Scientist: The target is a calponin-homology (CH) domain-containing protein from Percomorphaceae: MALNMAKNVAVNSGKKNCYELLAWLNETLQTGFTKLEQLWTGAAYCQLMDLLFPGSMDVSRVQFQSSNTVDSIHNYSLLQTAFRTVGVVRFIPIESLIKRNSAVSLSFLQWFKQFFDENNKGGEYHALEARGGQSIANISHLFLVSVL

The starting minibinder is: QSEIEKILAKILFRQMRKIVRKALKDDPDEAKKMIKMLDEEEKDFYDSDDSDSFDDVINLYDVVVKIMKEEDDDDQ

Co-folded model of the target and the binder:
Amino acid sequence: MALNMAKNVAVNSGKKNCYELLAWLNETLQTGFTKLEQLWTGAAYCQLMDLLFPGSMDVSRVQFQSSNTVDSIHNYSLLQTAFRTVGVVRFIPIESLIKRNSAVSLSFLQWFKQFFDENNKGGEYHALEARGGQSIANISHLFLVSVL
Amino acid sequence: QSEIEKILAKILFRQMRKIVRKALKDDPDEAKKMIKMLDEEEKDFYDSDDSDSFDDVINLYDVVVKIMKEEDDDDQ
């Protein structure tokens, strides 16, 4: 019951939990997300799988910079394949994510953070290099890394 | 993979390609890109022995139906 209560509180808390999750994601993937909606293309989730399970994701096929529906469906198809490859049994609510449904997007990112924490081995990962220096959905990483 | 799941998957991929060609008839480059993605996904399905792969085909079919139809209707 404690897990269900924390999940419900996070959904009701909205923006604060969203910003904390986005800060984690930006630090982890060297990005500059400021809104949940910017995750709609699925590219960030794909790269998290590459980090967690080397070989589960063909990063060269991920549409990092694109922000259109066809490329987004492609990215989520890759995400489904990565989940299947490593044995993750989790429904991906692709329609709602692509449509930028705020509650679903927050819930999915919350789940992904928990999943990440349970599976992260703590190794070094150079996210920007791994995606060939590409931005994600045209969002600059300059705030977090290249200022130095 | 059961033989029934293989037959159903073939039907679903055929329907998805039909939907994509109709929805993107005025954007052949985009249609071609999505057809290629569907062909790759179908190949992955047949190469897999995991029953979870059929659930992924069902999810993809549902998304293609809902999003490609809604993309056509967005300009109401």

Colleague: All structures and binding changes here come from computational predictions, not measurements.

Scientist: In the first round, how would M34F/N59Y change the interaction? The binder's M34 rests against the target's V70 and I73, while N59 touches the target's F91 and hydrogen-bonds to its Q80 and I92 backbone.

Colleague: It would weaken it, the model predicts, so the parent sequence stays. F34 keeps both contacts. Y59 gains the target's I94 but loses the Q80 hydrogen bond, and the binder's K66 loses its salt bridge to the target's E95. Those polar losses may outweigh the added packing.

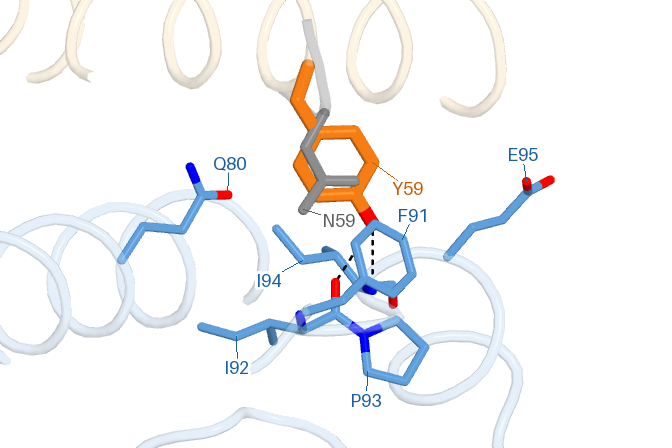
N59Y beside the target's Q80, F91, I92 and I94, with the old side chain gray, the new one orange and target residues blue. Only one of the repeated predictions is pictured each time, with dashes for its possible hydrogen bonds; the description keeps to bonds found in a majority of the models.

Scientist: What does K33H/D56Y do? K33 forms a salt bridge with the target's D71, and D56 forms one with the target's R84 while also contacting Q80.

Colleague: It sharply loosens the predicted interaction, leaving no reliable bound arrangement. Removing two charge pairs at once could explain that, as could tyrosine's bulk.

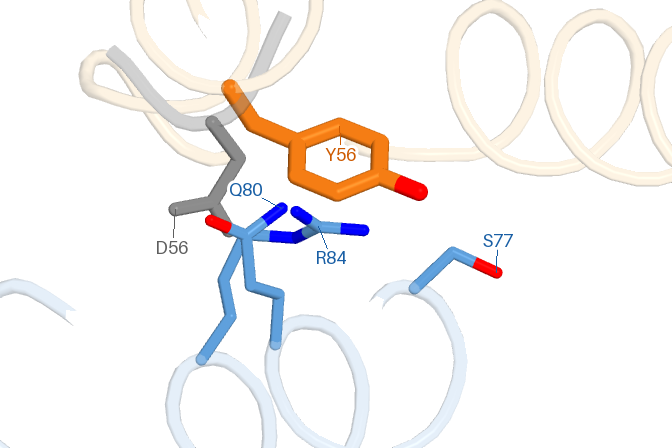
D56Y near the target's S77, Q80 and R84.

Scientist: Is M37H/E40Q likely to gain or lose affinity? M37 lies against the target's H74, and E40 pairs with its R61.

Colleague: Likely neither, by the prediction, so it isn't kept. H37 adds a hydrogen bond to H74, while Q40 only grazes R61. The effects may cancel, or both may be small.

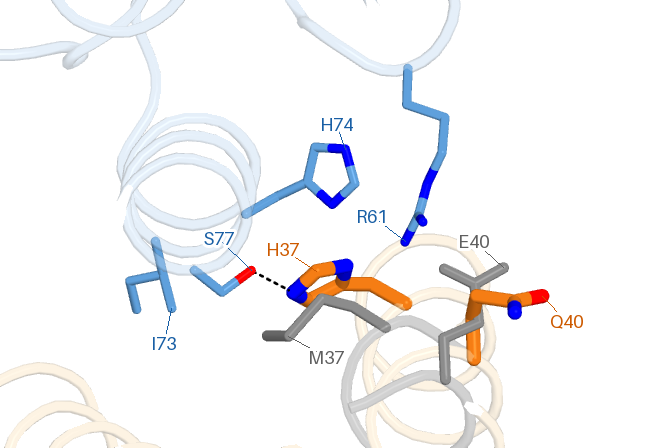
M37H/E40Q with the target's R61, I73, H74 and S77.

Scientist: Does N59T/K66Y outperform the parent sequence? N59 hydrogen-bonds to the target's Q80 and I92, and K66 pairs with its E95.

Colleague: No, it is predicted to underperform badly, and its placement is uncertain. Threonine may be too short to replace the amide's bonds, and tyrosine offers E95 no positive charge.

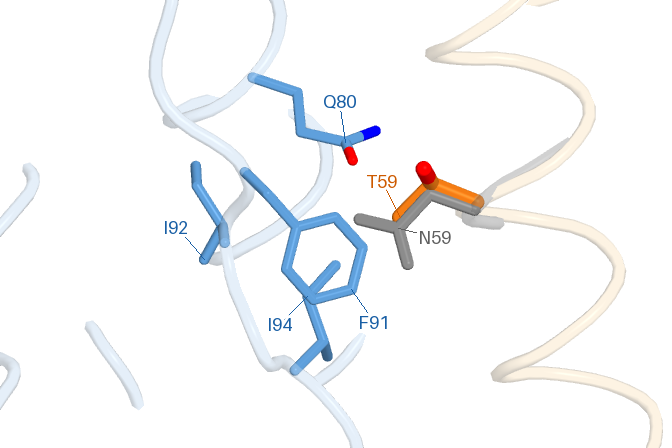
N59T laid onto the earlier design's pose, near the target's Q80, F91, I92 and I94.

Scientist: True or false: D56Y/E70Q changes binding very little. D56 pairs with the target's R84, and the binder's E70 pairs with the target's K99 but sits near its like-charged E95.

Colleague: False; predicted binding deteriorates greatly, with no trustworthy pose. Both variants carrying Y56 fare this way, which casts suspicion on it, though each also removes another salt bridge.

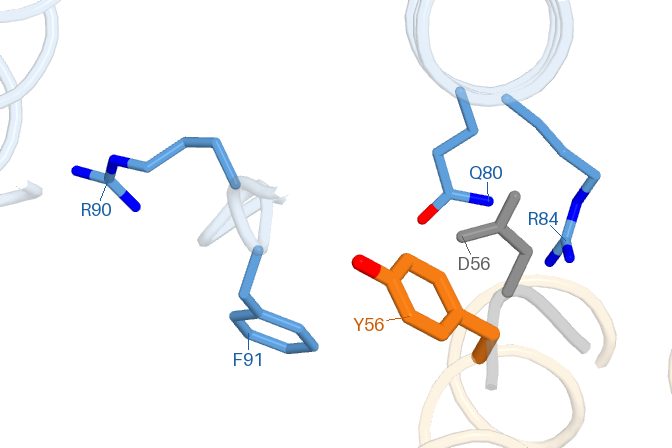
D56Y among the target's Q80, R84, R90 and F91.

Scientist: How would E30Q/K32D affect things? E30 just brushes the target's N68 and V70, and K32 has no lasting target contact.

Colleague: It would strengthen the modelled interaction, and this becomes the parent sequence. Q30 settles against V70, while D32 stays out of contact. A neutral amide may suit that greasy neighbor better than a carboxylate, though neither swap is tested alone.

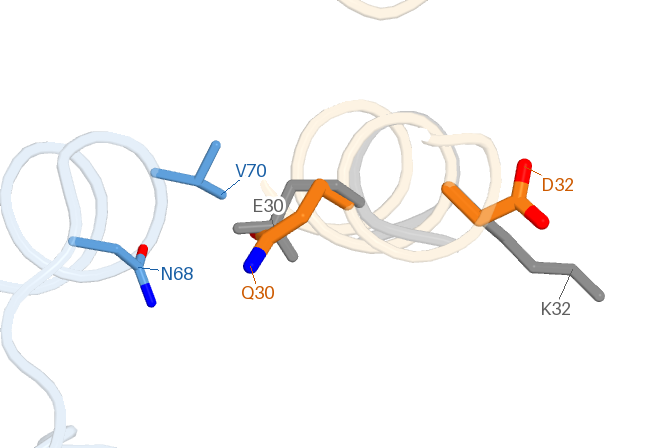
E30Q/K32D with the target's N68 and V70.

Scientist: What about M37L/D56H? M37 touches the target's H74, and D56 lies against its Q80 and pairs with R84.

Colleague: The predicted interaction loosens, so both swaps are dropped. L37 adds contact with the target's I73. H56 hydrogen-bonds to Q80 but loses R84 altogether, which is the more plausible cost.

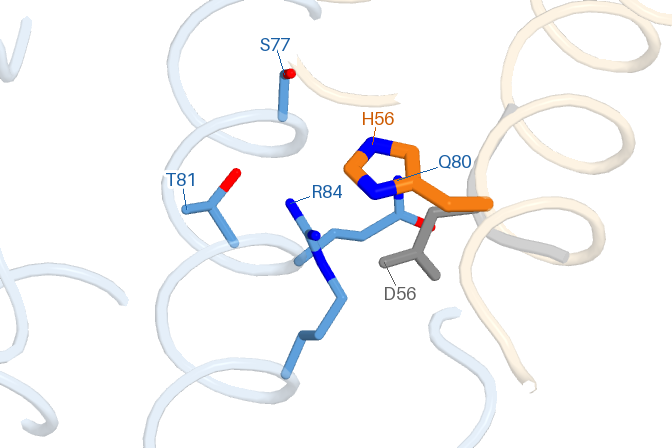
D56H near the target's S77, Q80, T81 and R84.

Scientist: Should D56V/I67Y gain or lose affinity? D56 meets the target's Q80 and R84, and I67 nestles against its E95 and I98.

Colleague: It is expected to lose a great deal, and the model cannot place it with confidence. Valine offers R84 no polar partner, and tyrosine may crowd the space that isoleucine fills.

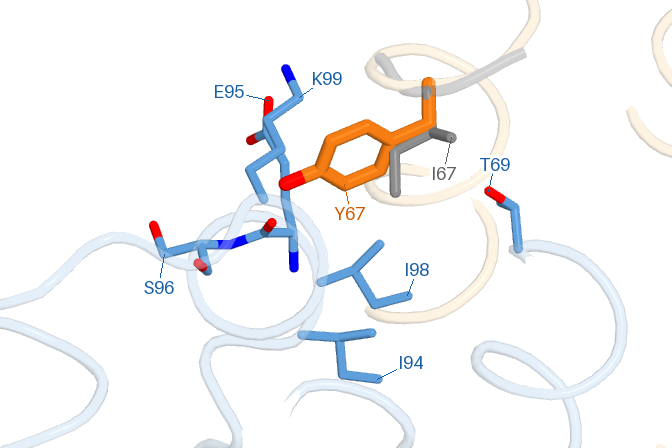
I67Y laid onto the earlier design's pose, near the target's E95, I98 and K99.

Scientist: Does M37L/D52Q beat the parent sequence? M37 contacts the target's H74, and D52 leans on its R84.

Colleague: Yes, it comes out ahead in the prediction, and both swaps carry forward. L37 spans the target's I73, H74 and S77, while Q52 keeps R84 and hydrogen-bonds to the target's V88 backbone. Either could help. Leucine's presence here also points to H56 as the earlier liability.

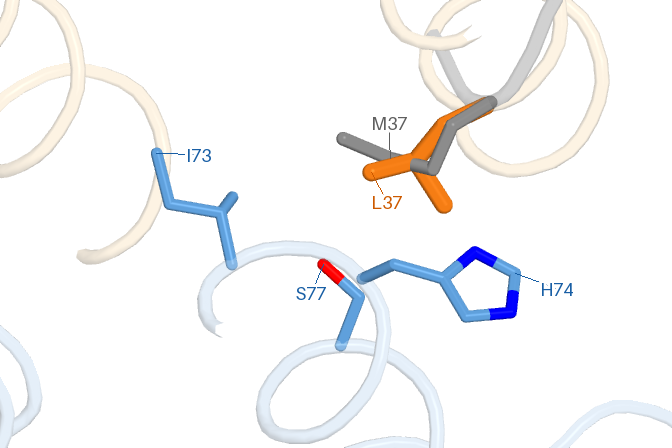
M37L against the target's I73, H74 and S77.

Scientist: True or false: D56S/E71R makes little difference. D56 engages the target's Q80 and R84, and the binder's E71 skims the target's T69.

Colleague: True, as modelled, and the parent sequence stands. S56 trades the salt bridge for a hydrogen bond to R84, and R71 finds no steady partner. A small polar side chain apparently suffices at 56.

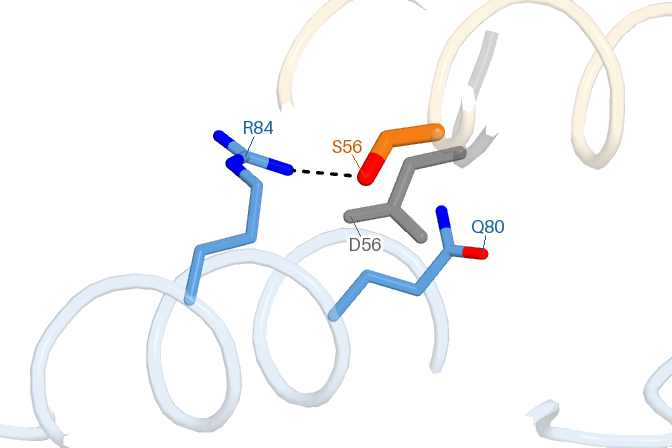
D56S beside the target's Q80 and R84.

Scientist: How would V63T/K66R change the interaction? V63 touches the target's I73, I94 and E95, and K66 pairs with that same E95.

Colleague: It would strengthen it, according to the model, making this the parent sequence. T63 keeps both isoleucines but leaves E95, and R66 keeps the salt bridge. Arginine's broad charged group may hold glutamate better, but the contacts don't establish the cause.

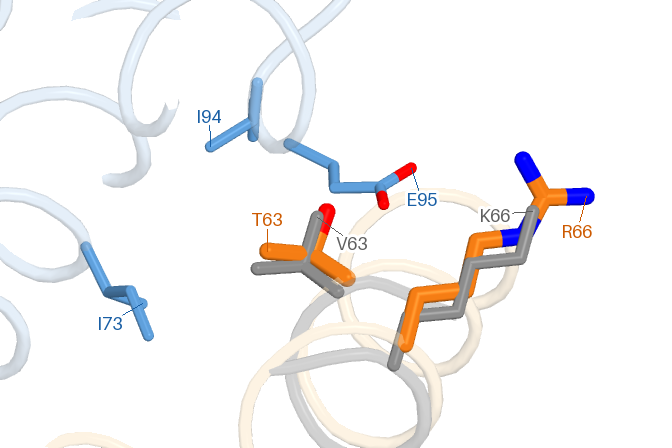
V63T/K66R with the target's I73, I94 and E95.

Scientist: What does R17K/A31R do? Neither binder residue has a steady target contact.

Colleague: Nothing notable; the predicted interaction holds, and the swaps aren't kept. The replacements also stay clear of the target, which probably explains it, although the binder's D50 slips off the target's R84.

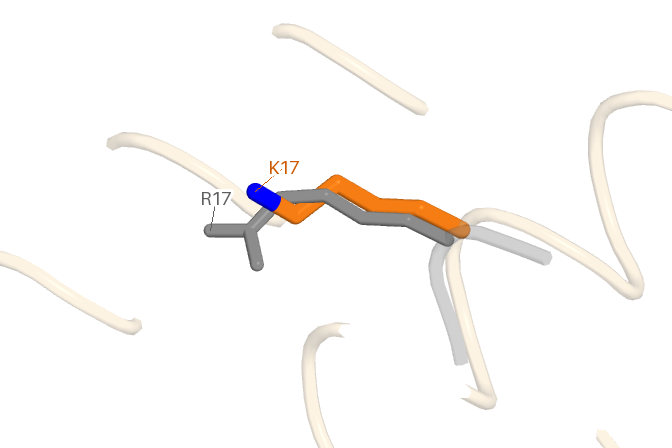
R17K, with no target residue close enough to draw.

Scientist: Would S2T/E41Q gain or lose affinity? S2 sits in a loop off the interface, and E41 rests on the target's S77.

Colleague: Computed affinity is about level, so the parent sequence remains. T2 makes no lasting contact and Q41 still meets S77, suggesting that this contact needs no charge.

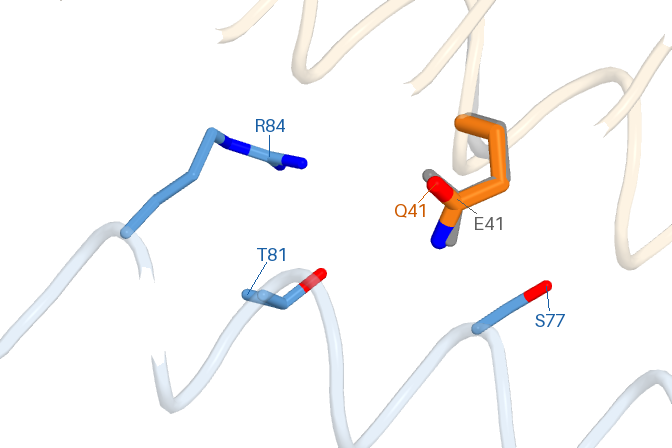
E41Q near the target's S77, T81 and R84.

Scientist: Does M34Y/N59I outperform the parent sequence? M34 covers the target's V70 and I73, and N59 bonds to its Q80 and I92 while touching F91 and I94.

Colleague: No, it falls far short in the prediction, without a dependable pose. Isoleucine's side chain cannot hydrogen-bond, and tyrosine may fit the hydrophobic patch poorly. Every N59 replacement accompanies a decline, though always with a second swap.

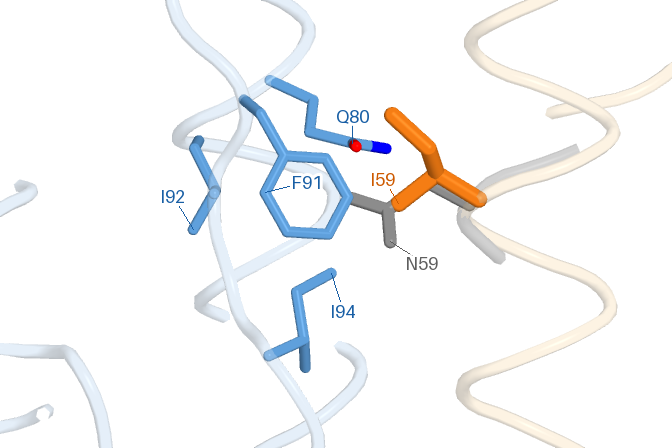
N59I laid onto the earlier design's pose, near the target's Q80, F91, I92 and I94.

Scientist: True or false: K33I/I67V leaves binding much as it is. K33 touches the target's V70 and pairs with its D71, and I67 contacts its E95 and I98.

Colleague: False; modelled binding drops steeply, and no convincing complex emerges. Isoleucine cannot pair with D71, and valine may not reach I98. Either loss could be responsible.

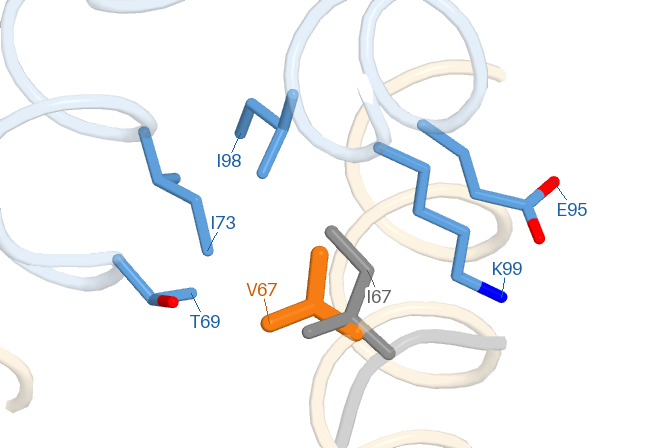
I67V laid onto the earlier design's pose, near the target's I73, E95 and I98.

Scientist: How would D56S/L60M change it? D56 holds the target's Q80 and R84, while L60 hardly reaches its I73 and S77.

Colleague: It likely wouldn't, the model says, so neither swap is adopted. S56 loses R84 and only brushes Q80, but M60 reaches I73 and S77, and the binder's E41 gains a hydrogen bond to S77. These gains may offset the loss.

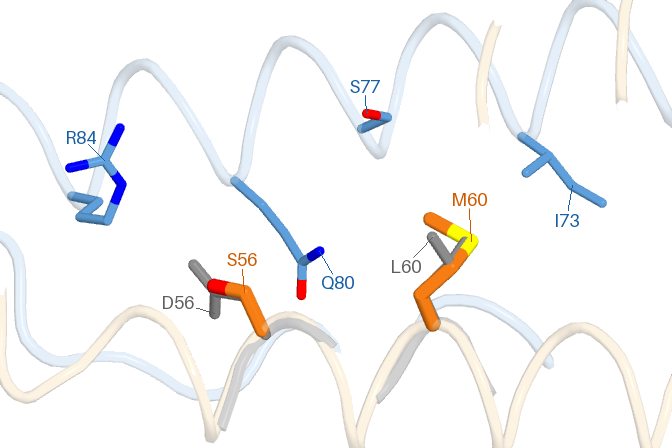
D56S/L60M with the target's I73, S77, Q80 and R84.

Scientist: What does Q30V/M68F do? Q30 sits against the target's V70, and M68 lightly touches its V70 and I73.

Colleague: It greatly loosens the predicted interaction, leaving the pose unresolved. The contacts don't explain why, though a rigid ring at 68 might crowd the interface or the binder's own helices.

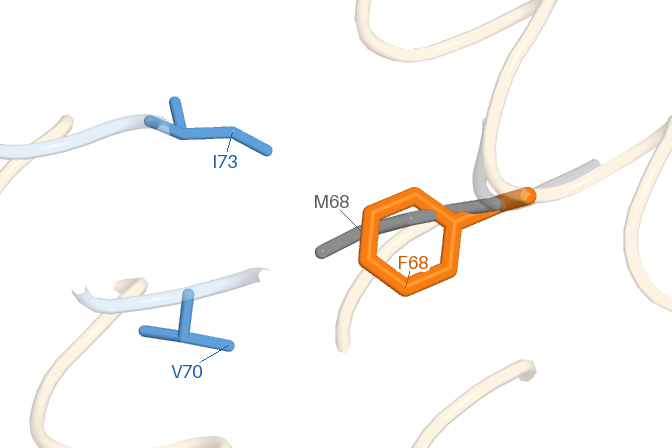
M68F laid onto the earlier design's pose, near the target's V70 and I73.

Scientist: Which design is best overall?

Colleague: The one carrying E30Q/K32D/M37L/D52Q/V63T/K66R, predicted to bind far better than the start, with a confident interface: QSEIEKILAKILFRQMRKIVRKALKDDPDQADKMIKLLDEEEKDFYDSDDSQSFDDVINLYDTVVRIMKEEDDDDQ

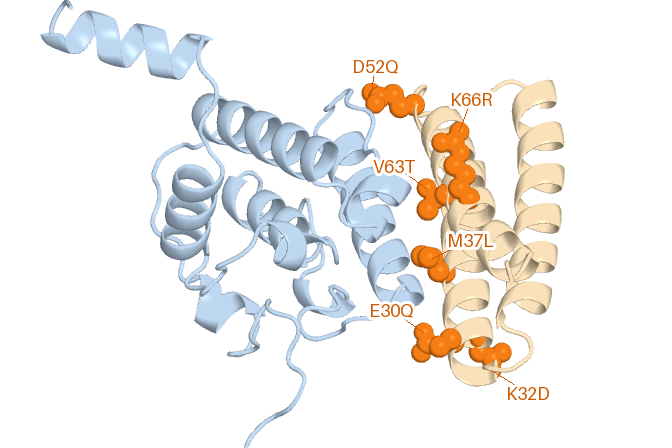
The whole final complex, with the target pale blue, the binder pale orange and side chains that differ from the start as orange spheres.

Scientist: What does this target want from a binder?

Colleague: The predictions favor close packing by the binder's second and third helices, flanked by polar partners. The binder's Q30, M34, L37, T63 and I67 cover the target's V70, I73, H74, I94 and I98 with moderately sized, uncharged side chains. Positive charges at binder positions 33 and 66 suit the target's D71 and E95. Position 59 favors asparagine, bonding to the target's Q80 and I92 backbone. Position 56, facing the target's R84, favors something small and polar, either aspartate or serine. The charges at binder positions 40 and 41 look less important.

Avoid aromatic rings at binder positions 34, 56, 59 and 66 to 68, losing the positive charge at 33, and resizing I67. All accompany weaker predicted binding, but the swaps come in pairs, so each individual preference remains an inference.